Client: The target is a Roadblock/LAMTOR2 domain-containing protein from Desulfuromonadales.

Target sequence: MPFKHLLTPLVESGQGVSCAIIADWDGEAVDWFSLWAEMDDLKIFGAHQGILLSHFRRCLNESRFGPIEEIVIRTESVDWFVFPITTEYYLALCADSDRFSALIRQAARLCVEELRLEFEA

Starting binder: MKKKKRIRKDVTIKAKNGGEIDIRVDVVVDDDKDDDDVFDIVLLKVAQKFKDLVAEIDAKKKN

Predicted complex (target, then binder):
Amino acid sequence: MPFKHLLTPLVESGQGVSCAIIADWDGEAVDWFSLWAEMDDLKIFGAHQGILLSHFRRCLNESRFGPIEEIVIRTESVDWFVFPITTEYYLALCADSDRFSALIRQAARLCVEELRLEFEA
Amino acid sequence: MKKKKRIRKDVTIKAKNGGEIDIRVDVVVDDDKDDDDVFDIVLLKVAQKFKDLVAEIDAKKKN
């Protein structure tokens, strides 16, 4: 599936995003774009995010909290932003900044909406 | 001369009803563990802490 045209602007925006990946709940990458050419393990990394999201969704009663909108995983060197697209797919971004970026989140949500329309069509 | 490294993860989950859940994991592992092993350790700890927190919130509703 050729989704790179939606992923590339996120990474090339200059906001510190180094990778973007679309994956399913089984951890299989659907498409991705990364500035790190030697990061061949990006698909594995995306799969780990899917496993995490799966656990969160199983633990949450949607009537109590409502649907998950966003997961942020902050580490010492990189931040991961995970956005559910549908019940089967998610978008994950890796950013090299230790700062929050409202612009990254805004762009990601627009991308998720475009992807949601593609997957549900 | 076994070296250790500290891995810290802060996870924030946002829901549409405005709820936010913050989970912190702070672990020390052998420096010679590869990235996949470290990730699996951290992921399991995050998932377990999340499950515990959701159960705690659920228990408060049952008063």

Consultant: All structures and binding changes discussed here are computational predictions, unconfirmed by measurement.

Client: What does N17V do? The binder's loop residue Asn17 touches target Phe65 and hydrogen-bonds to its backbone.

Consultant: It is predicted to be neutral, so the starting design remains the baseline. Valine still touches Phe65 and bonds to it through the main chain, suggesting that the amide is dispensable.

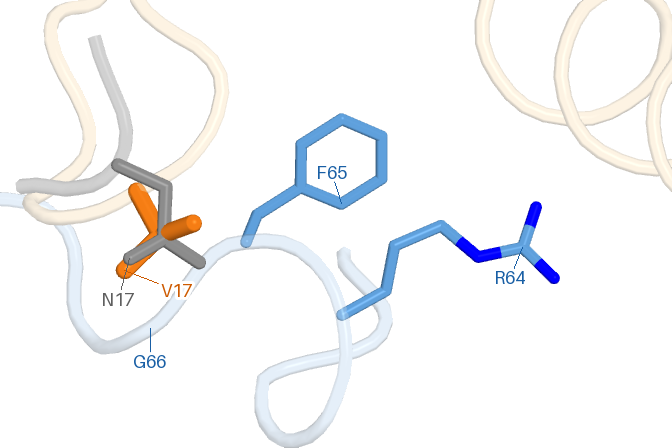
N17V near target Arg64, Phe65 and Gly66, with the old side chain gray, the new one orange and target residues blue. Each close-up shows one of several predicted models, with close polar atoms joined by dashes; a bond that most other predictions lack is treated as absent in the text.

Client: And K9N/I21L? Lys9, in the binder's first strand, meets target Thr75, while Ile21, in the second, meets target Phe65.

Consultant: Predicted affinity holds steady, and neither is kept. Asn9 only grazes the target, while leucine preserves the hydrophobic contact with Phe65.

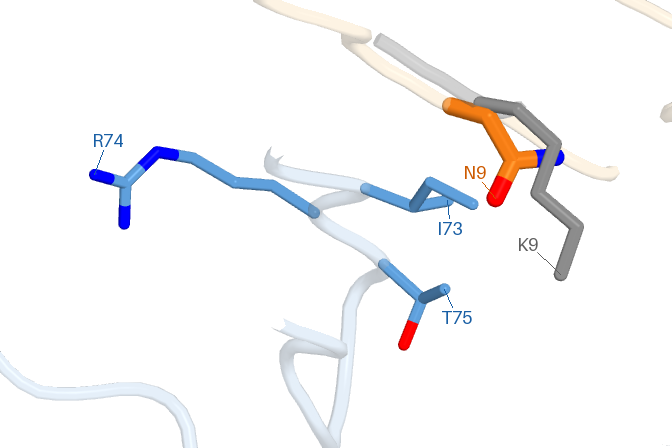
K9N beside target Ile73, Arg74 and Thr75.

Client: How about V11I/A47M? Strand residue Val11 lies against target Phe56 and Ile73, and helix residue Ala47 against target His55.

Consultant: Predicted affinity rises sharply, making this mutant the baseline. Ile11 keeps valine's partners, and Met47 reaches Phe56 as well as His55. Larger nonpolar side chains probably fill the space around Phe56 better, though neither can be credited alone. Binder Arg8 also gains a salt bridge to target Glu76, and binder Asp36 a hydrogen bond to target His48.

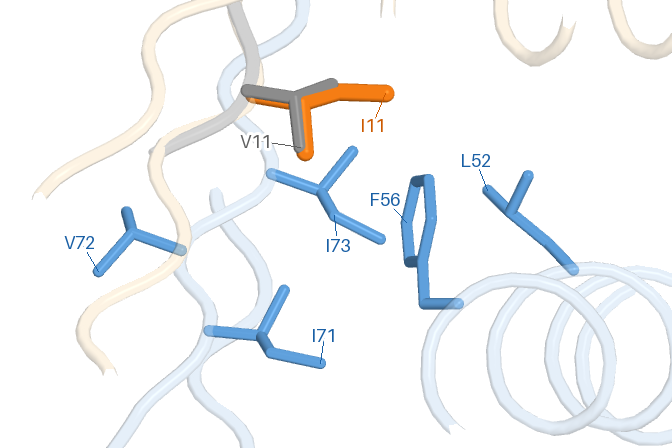
V11I among target Leu52, Phe56, Ile71, Val72 and Ile73.

Client: What about K14V? Lys14 pairs with the backbone of target Glu69 and Glu70, but sits near the target's positive Arg105.

Consultant: The modelled interface is about as good, and the baseline stands. Valine keeps the pairing and removes the like charge, so that repulsion apparently costs little.

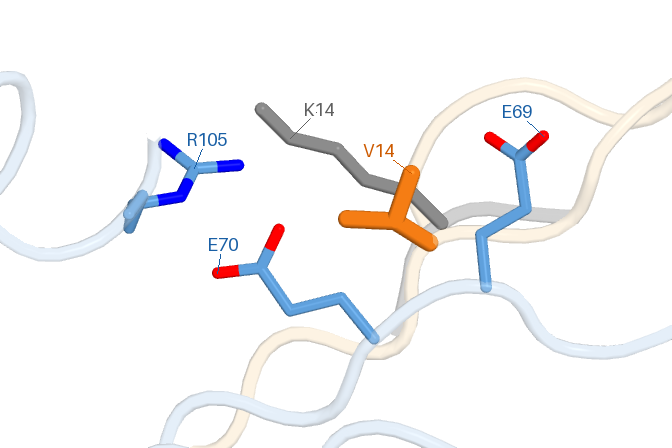
K14V near target Glu69, Glu70 and Arg105.

Client: What happens with K9R? In the baseline, Lys9 only brushes target Arg74 and Thr75.

Consultant: This is a better predicted binder and becomes the baseline. Arg9 rests against Thr75 and forms a salt bridge with target Glu76, while binder Arg8 gains a backbone hydrogen bond there. Arginine's longer reach likely helps it engage the carboxylate.

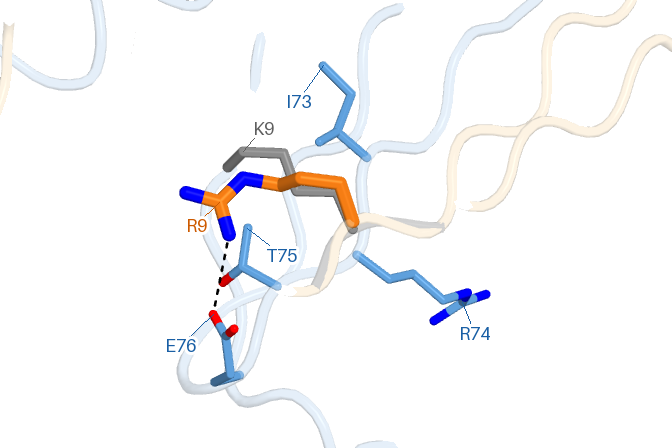
K9R alongside target Ile73, Arg74, Thr75 and Glu76.

Client: Take I13V/D36N. Strand residue Ile13 contacts target Phe56 and Ile71, and helix residue Asp36 hydrogen-bonds to target His48.

Consultant: The pair is predicted to be neutral and is dropped. Valine retains those contacts and adds target Ile68. Asparagine keeps the His48 bond, which seems not to need a charge.

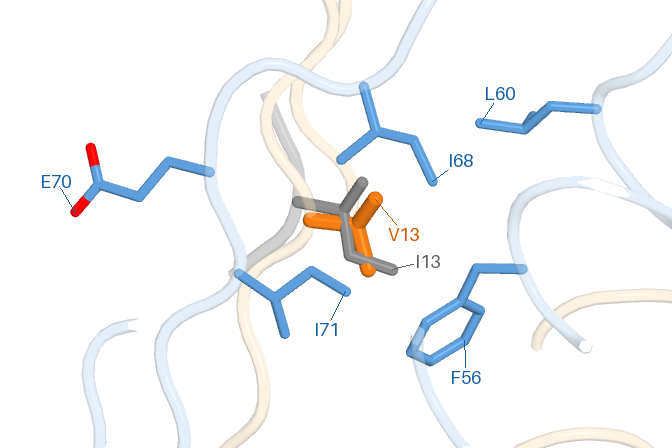
I13V among target Phe56, Leu60, Ile68, Glu70 and Ile71.

Client: How does R8V/N17E fare? Strand residue Arg8 touches target Glu76 and makes a backbone hydrogen bond there, while Asn17 adjoins target Phe65.

Consultant: Predicted affinity falls, so the baseline stays. Glu17 holds on to Phe65, but Val8 contacts target Ile73 instead of Glu76, and binder Arg9 loses its salt bridge. That rearrangement may contribute, although Glu17 could also be responsible.

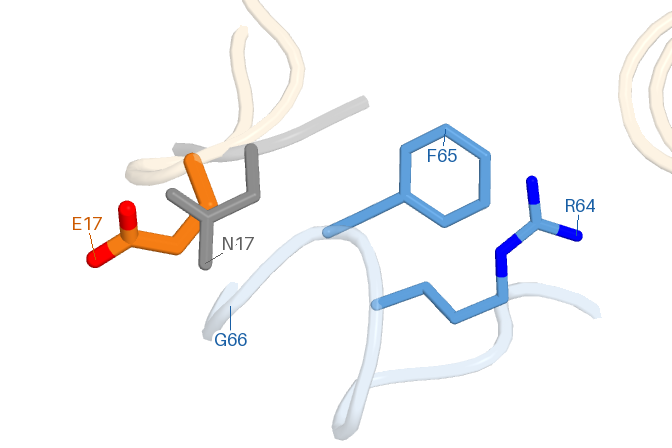
N17E beside target Arg64, Phe65 and Gly66.

Client: And A15S/I57V? Both Ala15, in the first strand, and Ile57, in the helix, touch target Phe65.

Consultant: The modelled interface improves, and both substitutions are carried forward. Ser15 adds a hydrogen bond to the Phe65 backbone, Val57 keeps its contact, and binder Ile13 now reaches the same residue. A closer fit around this target loop is plausible, but the two effects cannot be separated.

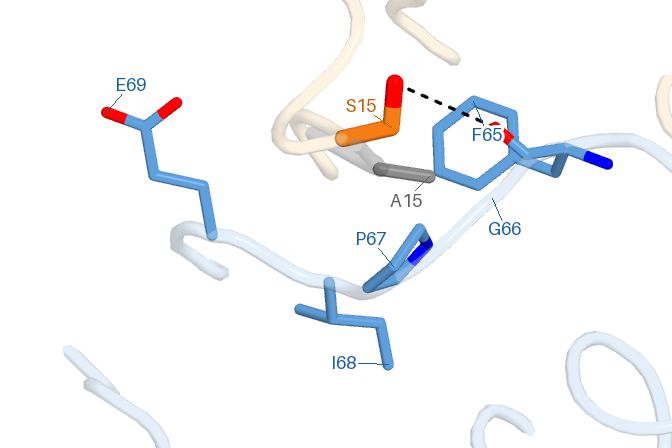
A15S by the target segment from Phe65 to Glu69.

Client: What of E20Q/D35S? Glu20, in the second strand, skims target Phe65, and Asp35, in the helix, skims target Ile44 and His48.

Consultant: Predicted affinity is essentially unchanged, and neither is adopted. Both replacements remain peripheral, probably explaining why their lost charges matter little.

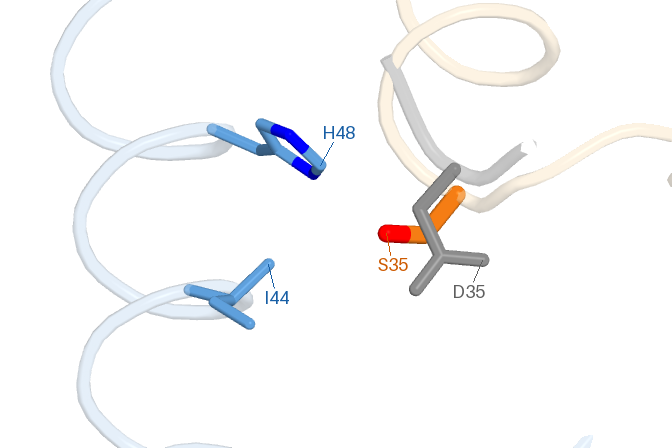
D35S near target Ile44 and His48.

Client: What does R8I do? Arg8 currently has its backbone hydrogen bond with target Glu76.

Consultant: Predicted affinity drops steeply, and the mutant is discarded. Ile8 loses that bond and meets target Ile73, while binder Ile13 loses target Phe65 and binder Ile23 loses target Phe56. The cost may come from this wider shift more than from isoleucine itself.

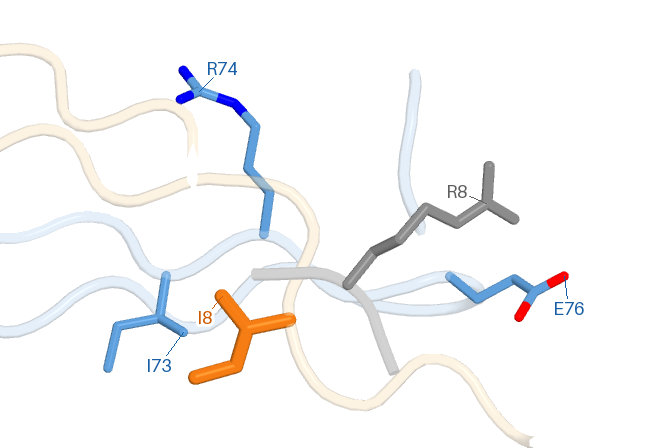
R8I near target Ile73, Arg74 and Glu76.

Client: How about K14M/D35E? Lys14 still pairs with target Glu69 and Glu70 near Arg105, and Asp35 hardly reaches target Ile44 and His48.

Consultant: It is an equivalent predicted binder, leaving the baseline in place. Met14 preserves the pairing and touches Glu70, while Glu35 stays marginal. As with valine, position 14 seems to contribute mainly its backbone.

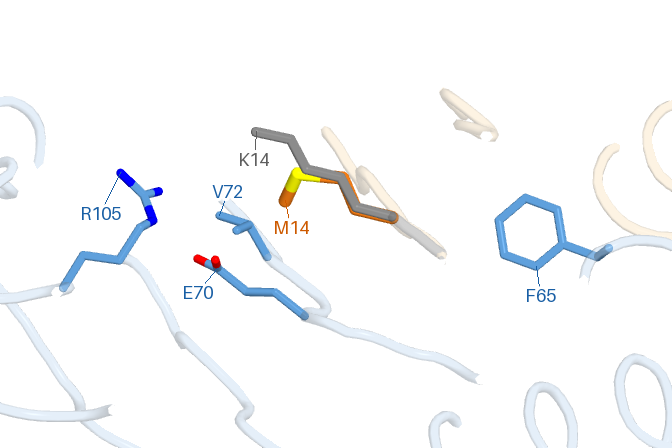
K14M with target Phe65, Glu70, Val72 and Arg105.

Client: Consider R8K/S15A. Arg8 bonds to target Glu76, and Ser15 to the backbone of target Phe65.

Consultant: The combination is predicted to be deleterious and is set aside. Lys8 keeps the backbone bond, but alanine has no hydroxyl to replace serine's, and binder Ile13 and Asp58 lose target Phe65 and Arg64, respectively. This suggests a looser hold on the loop, without clearing lysine of blame.

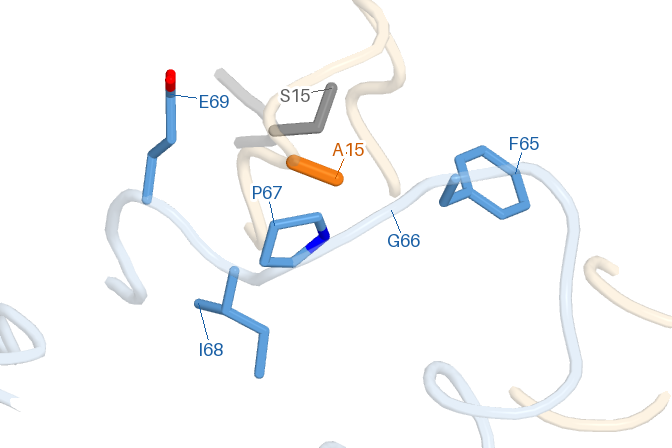
S15A beside the target segment from Phe65 to Glu69.

Client: And F39R? Phe39, in the binder's helix, leans against target His48 and Ile51.

Consultant: The modelled interface deteriorates greatly, so phenylalanine stays. Arg39 hydrogen-bonds to His48 but gives up Ile51. Binder Asp36 loses its His48 bond, and binder Met47 loses target Phe56. A flexible, charged side chain probably covers this partly hydrophobic patch less well than an aromatic ring.

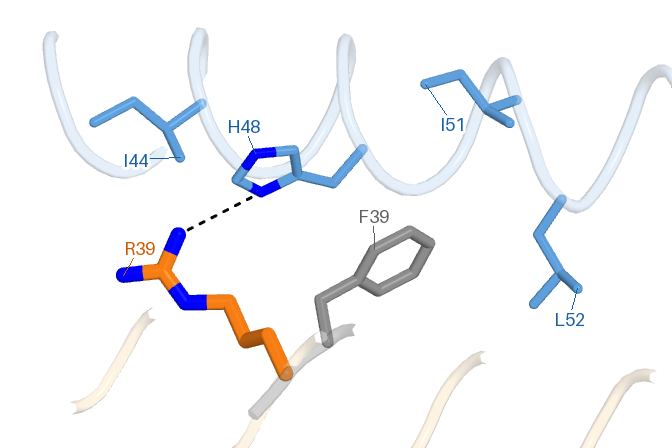
F39R among target Ile44, His48, Ile51 and Leu52.

Client: What about V46I/K62A? Helix residue Val46 contacts target Leu52 and Phe56, while Lys62 just grazes target Arg64.

Consultant: Predicted affinity hardly moves, and the baseline is retained. Ile46 keeps the same partners, and Ala62 remains peripheral. Binder Arg8 and Arg9 lose their bonds to target Glu76, so those bonds do not appear indispensable.

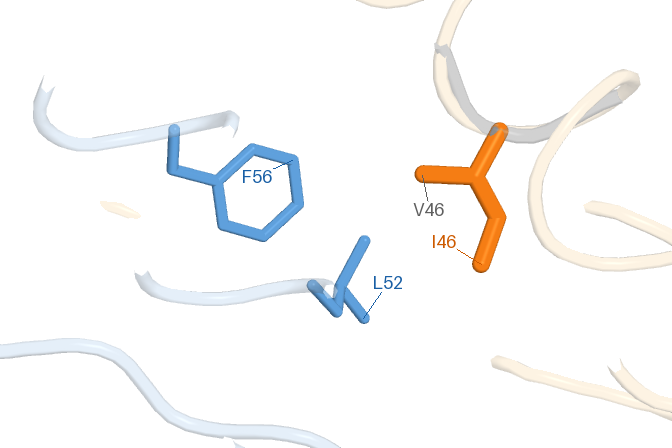
V46I against target Leu52 and Phe56.

Client: How does G19D/L43K turn out? Gly19, in the second strand, scarcely meets target Phe65, and helix residue Leu43 touches target Leu52.

Consultant: Predicted affinity increases, giving a new baseline. Asp19 lies against Phe65 and hydrogen-bonds to the backbone of target Gly66, while Lys43 keeps Leu52, presumably through its hydrocarbon stem. Binder Ser15 loses its Phe65 bond but touches Gly66. Aspartate may take over anchoring the loop, though its effect is not isolated.

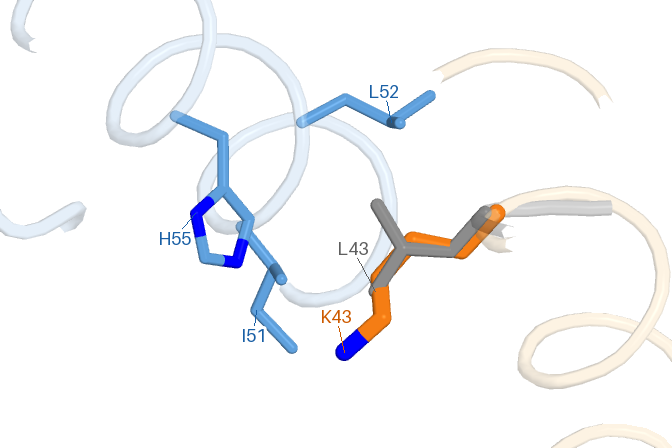
L43K near target Ile51, Leu52 and His55.

Client: And R8I/D58N? Arg8 bonds to target Glu76, while helix residue Asp58 touches target Ser63 and Arg64, bonding to the latter's backbone.

Consultant: This mutant is predicted to be neutral and is not kept. Asn58 retains Ser63 and the hydrogen bond, and this time Ile8 keeps the backbone bond to Glu76. Isoleucine's earlier penalty therefore seems to depend on context, for reasons the contacts do not settle.

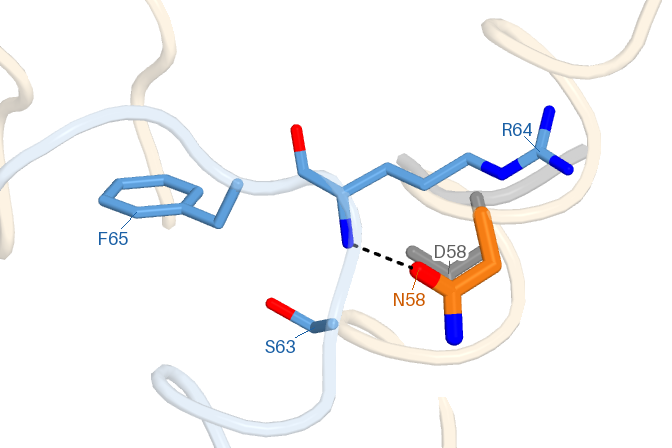
D58N beside target Ser63, Arg64 and Phe65.

Client: Which design comes out best overall?

Consultant: The one carrying K9R/V11I/A15S/G19D/L43K/A47M/I57V. It is a far better predicted binder than the start, with a confidently modelled interface.

Its sequence is: MKKKKRIRRDITIKSKNGDEIDIRVDVVVDDDKDDDDVFDIVKLKVMQKFKDLVAEVDAKKKN

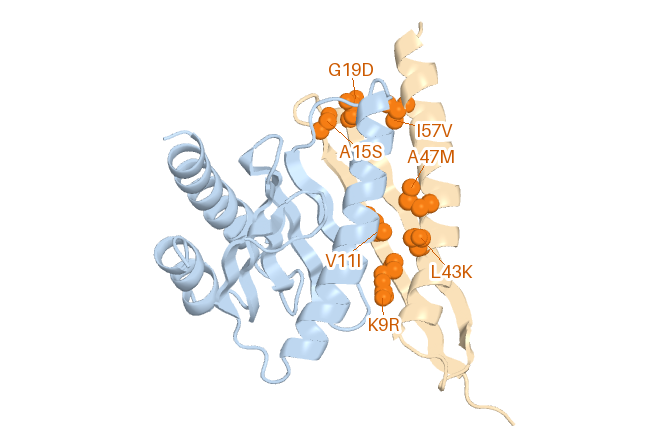
The final complex, with the target pale blue, the binder pale orange and side chains that differ from the start as orange spheres.

Client: What does this target want from a binder?

Consultant: The predictions favor a strand that pairs with the target's edge, using the backbone of binder residues 10, 12, 14 and 16 against target Arg74 through Pro67. Beside it, they favor nonpolar side chains around target Phe56, supplied by binder Ile11, Ile13, Ile23, Val46, Met47 and Phe50, and an aromatic ring at binder position 39 against target His48, Ile51 and Leu52.

At the target loop holding Phe65 and Gly66, they favor hydrophobic contact from binder Ile21 and Val57, together with small polar residues such as Ser15 and Asp19, although those gains come from paired substitutions. Near target Glu76, arginine is preferred at binder position 9 and is the safest choice at 8.

Binder positions 14, 20, 35 and 62 look tolerant, with little predicted gain from the changes tried. The substitutions to avoid are arginine in place of Phe39 and, depending on context, branched hydrophobic residues in place of Arg8.